The target is the mitochondrial-like PRELI domain-containing protein 1 of Lingula unguis, or possibly one domain of it: MKYTSLTATFPYAWEDFIKAFWKMFPNPYNPQVVVEDVLERNIQDGKLYTKRILVKSFANFPKWVETLLRGATRTCVIEESIVDVENRTFVTYVRNITQTAVVVEERCTYKSSTTSNSETECDRQAWATSGLWGVAAALETVAMREFVKDTELTNKGLLLTLQTLHGRT

The starting design is an 86-residue minibinder: MRRFFFPFFSSEELAKYIGKKLEERRQLYKNNRRRYYEDFDDYFSDYDSNDPRARFLRDLAREDFRPSEKTFKTFLEVFREYFRRR

Here is the predicted structure of the unmutated complex.
């Protein structure tokens, strides 16, 4: 199993960030997101619960990885999330569901910055786990590298969407 | 934490669930695009409509996520490829 923890700060208030989060696809930074749909959504006890599904494309893997993926070029991921307005927190959990070679799990917390109510902090944790004997560690490392690259693109897409909706920075 | 939406379910069971949900949304879109507003208003009838936090959640919930025919076909292709390769 490989683990990483990433942090980011966006110069927008939490409410503005949450509005942008749901409007970010499609955008020029995230062509890898092929399709998106919301499977379920409801409001309960002052919280918004969402289950979302995405298809993401991937490319440029080493040949040995392509062989293990059996030539697959797309993956489906499921996202569960909670918008908690009272606490001004947004928690997401994401997992890939159409690939068994490696499982990548992600948990994010988006909250109002403790130093400025005009900023949103993102704490991102990810786990890459493979059970493939002899190659698990190498495959987990490749998957984690691709996760970090996808995160960088996602953050650029979020920032672009925030700029488009709310202006500046 | 609810990160275990489908803990230890088989990929087939998960794919069936997702396929069912996508088809339900496709049919609702064809029949009535106001589905979110009707469900949301009924659920939220007990809450103060002037509460800014309730209004914020209502506005988010009314976001229009309409699947295209392309979206549905793409999900089918991905799941078909996944099961064929197993």

The site spans the target's strands, a helix running through Trp14 to Lys23, and the loop from Ile97 to Thr100. Greasy side chains such as Val35, Leu39 and Ile43 lie among charged ones such as Asp37, Arg41 and Glu80. The binder meets them with four helices and its loops. Every structure and outcome here is computed, and none is measured. Substitutions are always in the binder, and each mutant is built on the running best and compared with it.

Do Phe5Asp, Thr74Val and Arg86Gln cost us any binding?

Result: Yes, predicted binding falls. In the binder's opening loop, Phe5 lies against target Glu80 and hydrogen-bonds to it through the backbone, whereas aspartate finds no steady partner. Val74 adds target Val34 to its contacts, and position 86 remains peripheral. Repulsion from Glu80 may contribute, though no substitution is isolated.

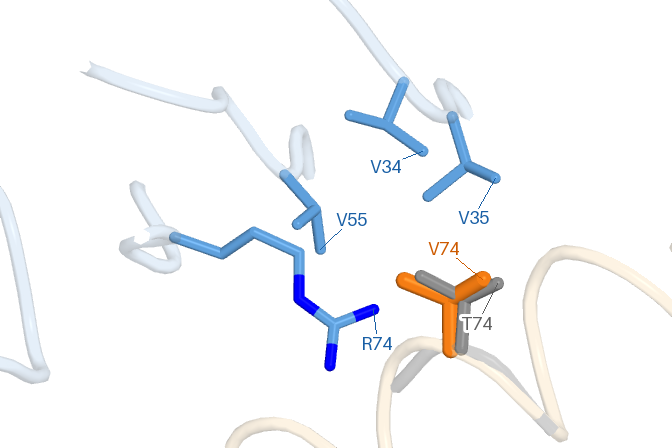
Thr74Val beside target Val34, Val35 and Val55, with the old side chain gray, the new one orange and target residues blue. These views use one predicted model apiece and draw its polar contacts as dashes; the description keeps to bonds found in a majority of the models.

Does the Arg53Ala, Phe65Tyr mutant bind more tightly than the running best?

Result: No, less tightly, by prediction. Ala53 in helix 3 still touches target Val85, and Tyr65 keeps target Trp22 and Val38 while adding Glu36. Binder Arg2 loses a hydrogen bond, but the local contacts don't explain the drop.

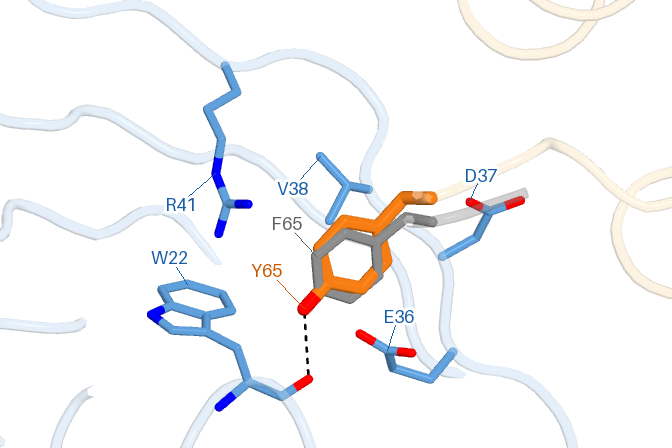
Phe65Tyr with target Trp22, Glu36 and Val38.

How is binding affected by Arg25Gln and Leu60Ala?

Result: Very negatively, in the model. Neutral glutamine gives up Arg25's salt bridge from helix 1 to target Asp37. Alanine is too short to reach target Ile18 and Leu48, which Leu60 covers from helix 3. Either loss could account for the fall.

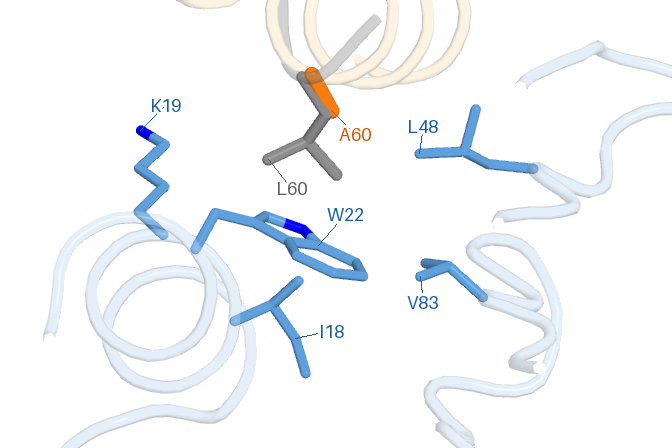
Leu60Ala with target Ile18, Trp22 and Leu48.

Is there a price for Arg3Tyr and Ser11Val?

Result: No, predicted binding holds. Position 3 has no steady partner either way. Val11, in helix 1, settles against target Ile97, which serine only grazes, but the mutant shows no net benefit.

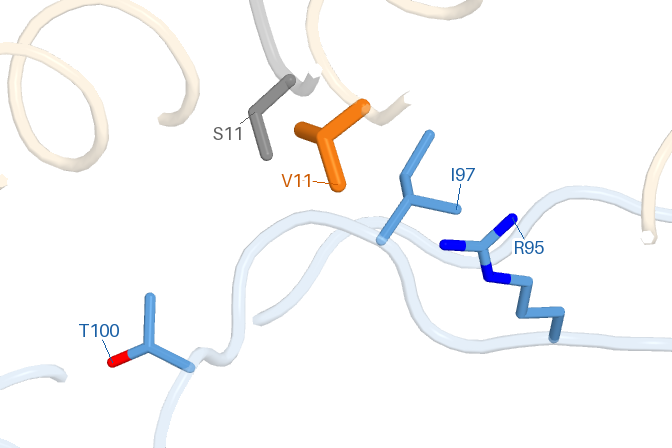
Ser11Val with target Arg95, Ile97 and Thr100.

Do Phe5Tyr and Thr71Val give a tighter binder?

Result: No, the computed grip is weaker. Val71 in helix 4 touches target Val35 just as threonine does. Tyr5 only brushes target Glu80 and lacks the backbone hydrogen bond, so keeping an aromatic ring does not guarantee keeping the contact.

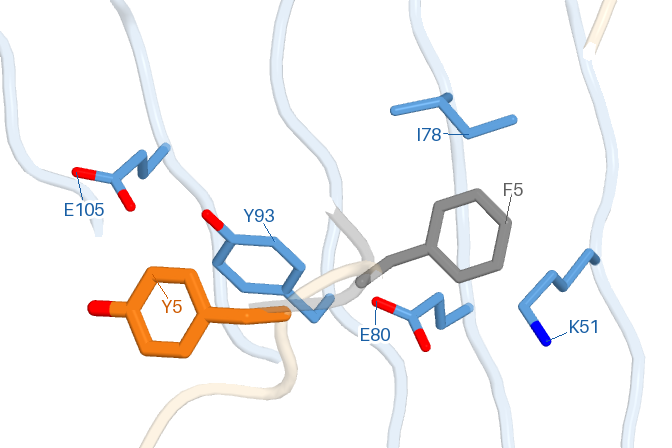
Phe5Tyr with target Lys51, Ile78 and Glu80.

What do Phe40Leu and Tyr47His do to binding?

Result: They improve it in the prediction, and both are carried forward. In helix 2, Phe40 touches only target Ile43, while leucine also reaches Arg41 and Asn42. His47 loses a marginal contact, and binder Arg53 gains a salt bridge to target Glu86. The branched leucine may fit this strand better, though the pair shares the credit.

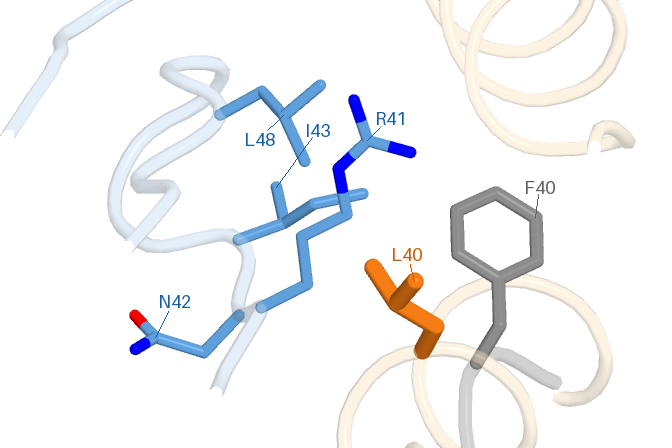
Phe40Leu with target Arg41, Asn42 and Ile43.

Do Pro7Lys and Glu63Ile cost anything?

Result: No, modelled binding is about level. Lys7 keeps proline's contact with target Tyr93. In the loop after helix 3, isoleucine rests on target Trp22 and Lys23, where glutamate makes only glancing contact. Losses elsewhere, including binder Ile18 leaving target Ile97, may offset this. Neither substitution is kept.

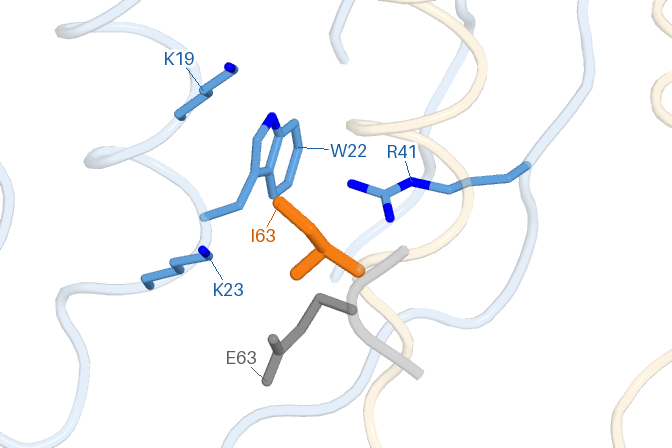
Glu63Ile with target Trp22 and Lys23.

Does the mutant with Ser11Asn, Phe65Tyr and Thr71Ala bind more tightly?

Result: Yes, more tightly by prediction, and all three join the running best. Asn11 trades a hydrogen bond to target Arg95 for packing against Ile97. Tyr65 shifts from target Glu36 to Arg41, keeping Val38, and Ala71 adds target Asp37 to Val35. A smaller side chain may let helix 4 sit closer. Phe65Tyr also appeared in a weaker mutant, so it cannot claim the gain alone.

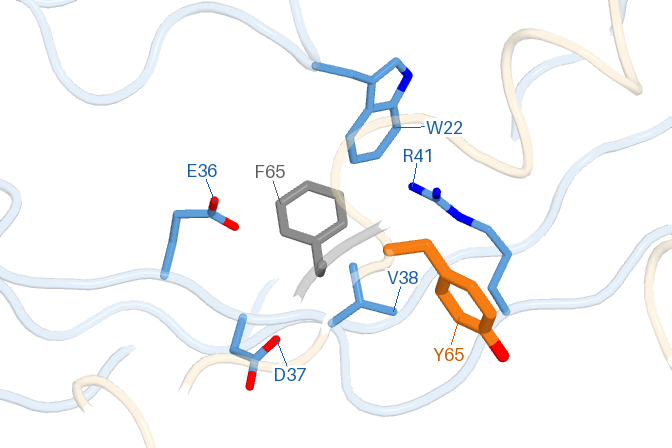
Phe65Tyr with target Glu36, Val38 and Arg41.

How does binding respond to Tyr43Lys and Tyr82Phe?

Result: Negatively, as computed. Lys43 in helix 2 hydrogen-bonds to target Arg41's backbone and to Asn42, but gives up tyrosine's packing on target Ile43. Phe82 in helix 4 keeps target Thr98 and Gln99 and adds Thr100. Lost packing is a possible cause, but the contacts don't single out either change.

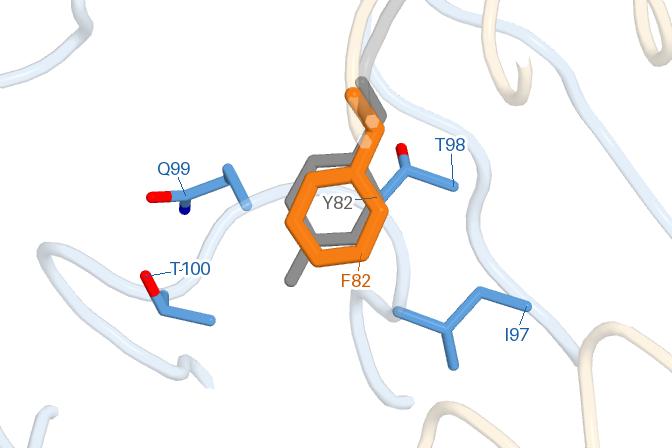
Tyr82Phe with target Thr98, Gln99 and Thr100.

Do we lose binding with Phe5Arg and Lys70Trp?

Result: Yes, a great deal is predicted to go. Phe5 here nestles among target Lys51, Glu80, Ser81 and Ile82. Arginine only skims that patch, forming no salt bridge with Glu80. Trp70 in helix 4 touches just target Val35, as lysine does, so its bulk adds no new partner.

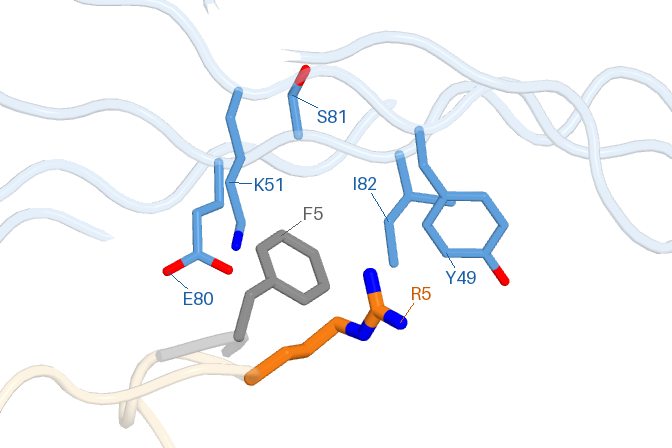
Phe5Arg with target Lys51, Glu80 and Ile82.

Do Arg3Pro, Phe5Asp and Phe79Ser tighten binding?

Result: No, the model has it far weaker. Position 3 moves from target Tyr93 to Arg107, and Asp5 loses all of phenylalanine's contacts. Ser79 in helix 4 abandons most of the packing on target Cys76, Ile97 and Thr98. Two separate patches loosen at once, so the blame cannot be divided.

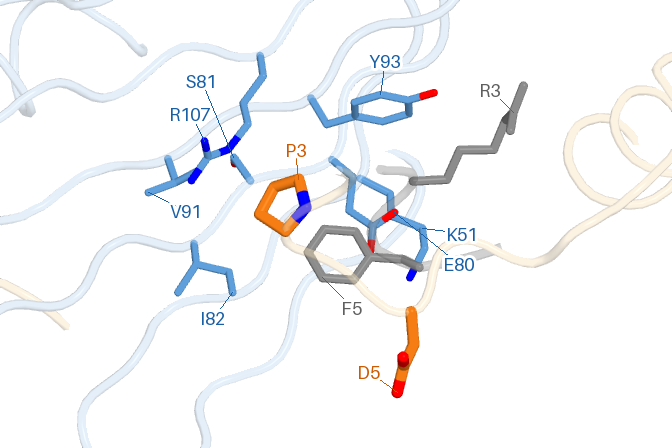
Phe5Asp and Arg3Pro with target Glu80, Tyr93 and Arg107.

How do Phe6Leu and Tyr43Ile affect binding?

Result: Negatively, by prediction. Leu6 keeps target Ile78 but moves from Lys51 toward Tyr93 and Arg95. Ile43 in the binder touches only target Asn42, losing tyrosine's contact with target Ile43 and its hydrogen bond to Gly46's backbone. Being hydrophobic seems insufficient to replace these two rings together.

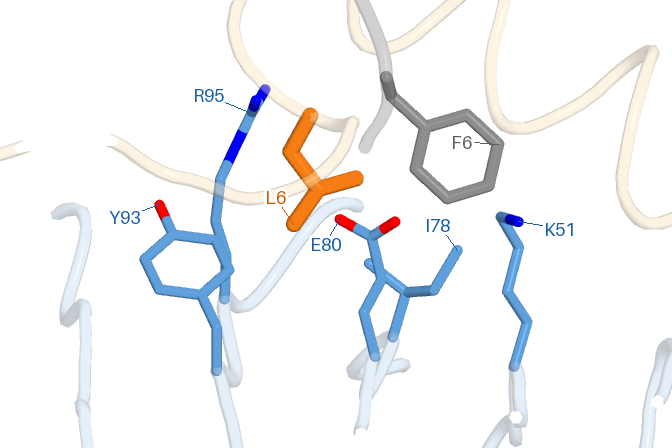
Phe6Leu with target Lys51, Ile78 and Tyr93.

Do Phe44Asp and Tyr82Phe come at a cost?

Result: Yes, computed binding drops. Phe44 in helix 2 rests on target Ile43, while aspartate, a poor match for a greasy side chain, makes no lasting contact. Phe82 keeps target Thr98 and swaps Gln99 for Thr100. Both mutants containing Tyr82Phe are weaker, but each carries a second change.

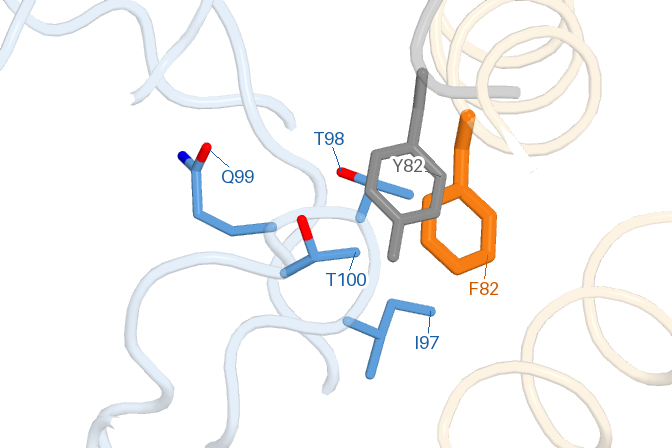
Tyr82Phe with target Thr98, Gln99 and Thr100.

Does the Glu63Ile, Phe79Ser mutant bind more tightly than the running best?

Result: Yes, the prediction is tighter, and both are carried forward. Ile63 gives up a salt bridge to target Lys23 but packs against Lys19, Trp22 and Lys23, keeping the backbone hydrogen bond to Arg41. Lysine's long carbon stem can suit a hydrophobic neighbour. Ser79 sheds most of its packing, while binder Phe75 gains target Val55. Neither substitution brought a gain in its earlier combination, so context probably matters.

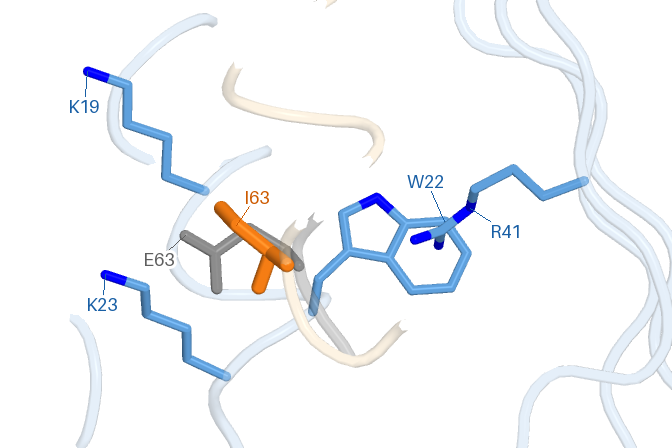
Glu63Ile with target Lys19, Trp22 and Lys23.

What happens to binding with Phe5Asn, Phe75Met and Tyr82His?

Result: It suffers badly in the model. Asn5 loses target Tyr49 and Lys51. Met75 in helix 4 keeps target Ile53 and Cys76 but lets go of Val55 and Ile97. His82 lacks the hydrogen bonds that tyrosine now makes to target Thr100. The three losses plausibly add up.

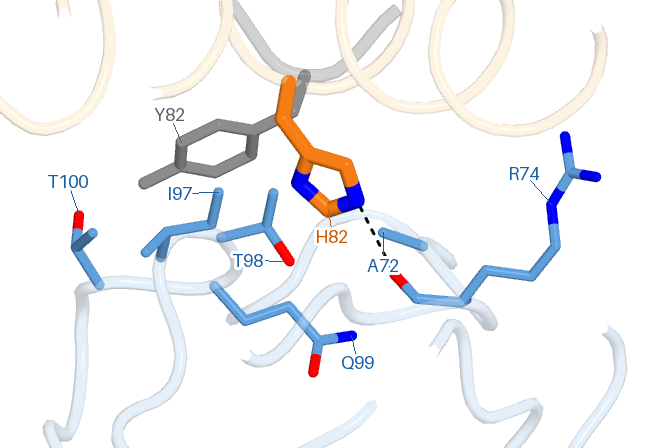
Tyr82His with target Thr98, Gln99 and Thr100.

Do Phe9Lys and Tyr43Lys cost us binding?

Result: No, it is expected to hold. Position 9 has no steady partner before or after. Lys43 loses tyrosine's packing on target Ile43 and Gln44, yet that ring appears dispensable in this design. Neither change is kept.

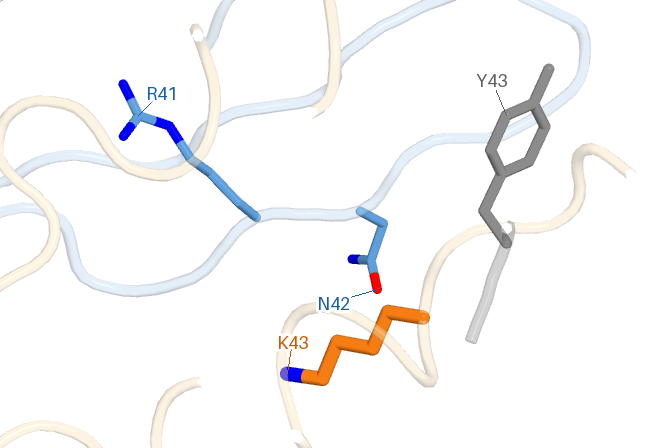
Tyr43Lys near target Arg41 and Asn42, with the old binder laid onto the new pose.

Does pairing Phe5Asp with Tyr43Lys tighten binding?

Result: No, predicted binding is about as tight, and the running best stays. Lys43 trades packing for a hydrogen bond to target Arg41's backbone. Asp5 loses target Tyr49 and Lys51 and scarcely meets Glu80. The contacts don't explain why this is tolerated, but Phe5 is evidently not always required.

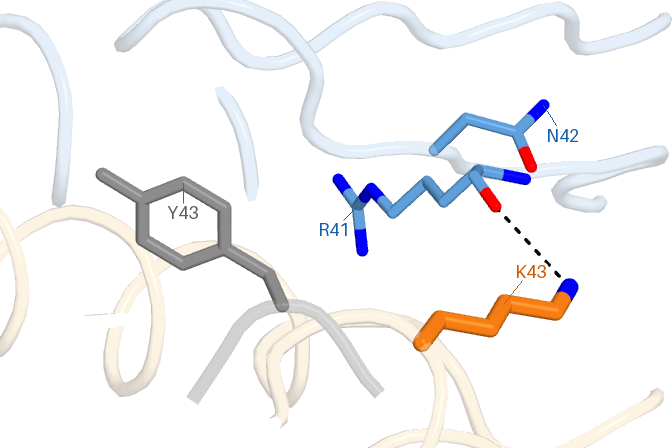
Tyr43Lys beside target Arg41 and Asn42, with the old binder overlaid on the new pose.

The overall best carries Ser11Asn, Phe40Leu, Tyr47His, Glu63Ile, Phe65Tyr, Thr71Ala and Phe79Ser. It is predicted to bind far better than the start, with a confidently modelled interface: MRRFFFPFFSNEELAKYIGKKLEERRQLYKNNRRRYYEDLDDYFSDHDSNDPRARFLRDLARIDYRPSEKAFKTFLEVSREYFRRR

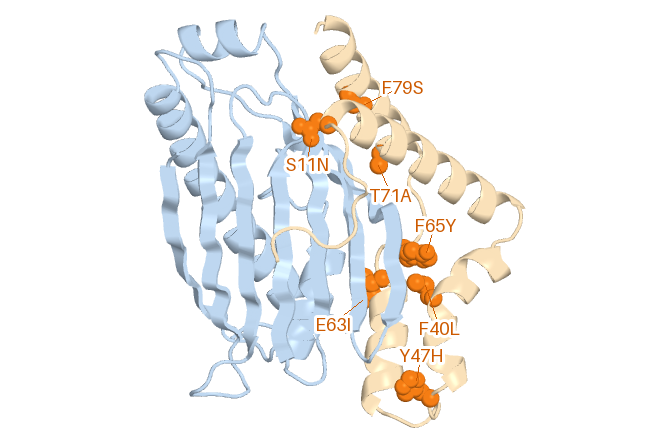
The whole final complex, with the target pale blue, the binder pale orange and side chains that differ from the start as orange spheres.

For this target, the predictions favor broad hydrophobic packing supported by well-placed polar contacts. Binder Phe56, Leu60 and Ile63 cover the target's helix, Leu57 and Phe44 meet target Ile43, and Phe75 spans target Ile53, Val55, Cys76 and Ile97. These positions appear to want sizeable nonpolar side chains. Arginine at 25 pairs with target Asp37, and tyrosine at 82 hydrogen-bonds to target Thr100. Phenylalanine is the safer choice at 5 and 6, beside target Lys51 and Glu80, although Phe5 can be lost in one context.

Bigger is not always favored, since leucine at 40, alanine at 71 and serine at 79 all belong to improved combinations. Positions 9 and 43 tolerate lysine in the best design. The predictions argue against shrinking Leu60 while neutralizing Arg25, placing an acid at 44, or stripping several well-packed rings at once. Because every mutant combines substitutions, each single-position preference remains an inference.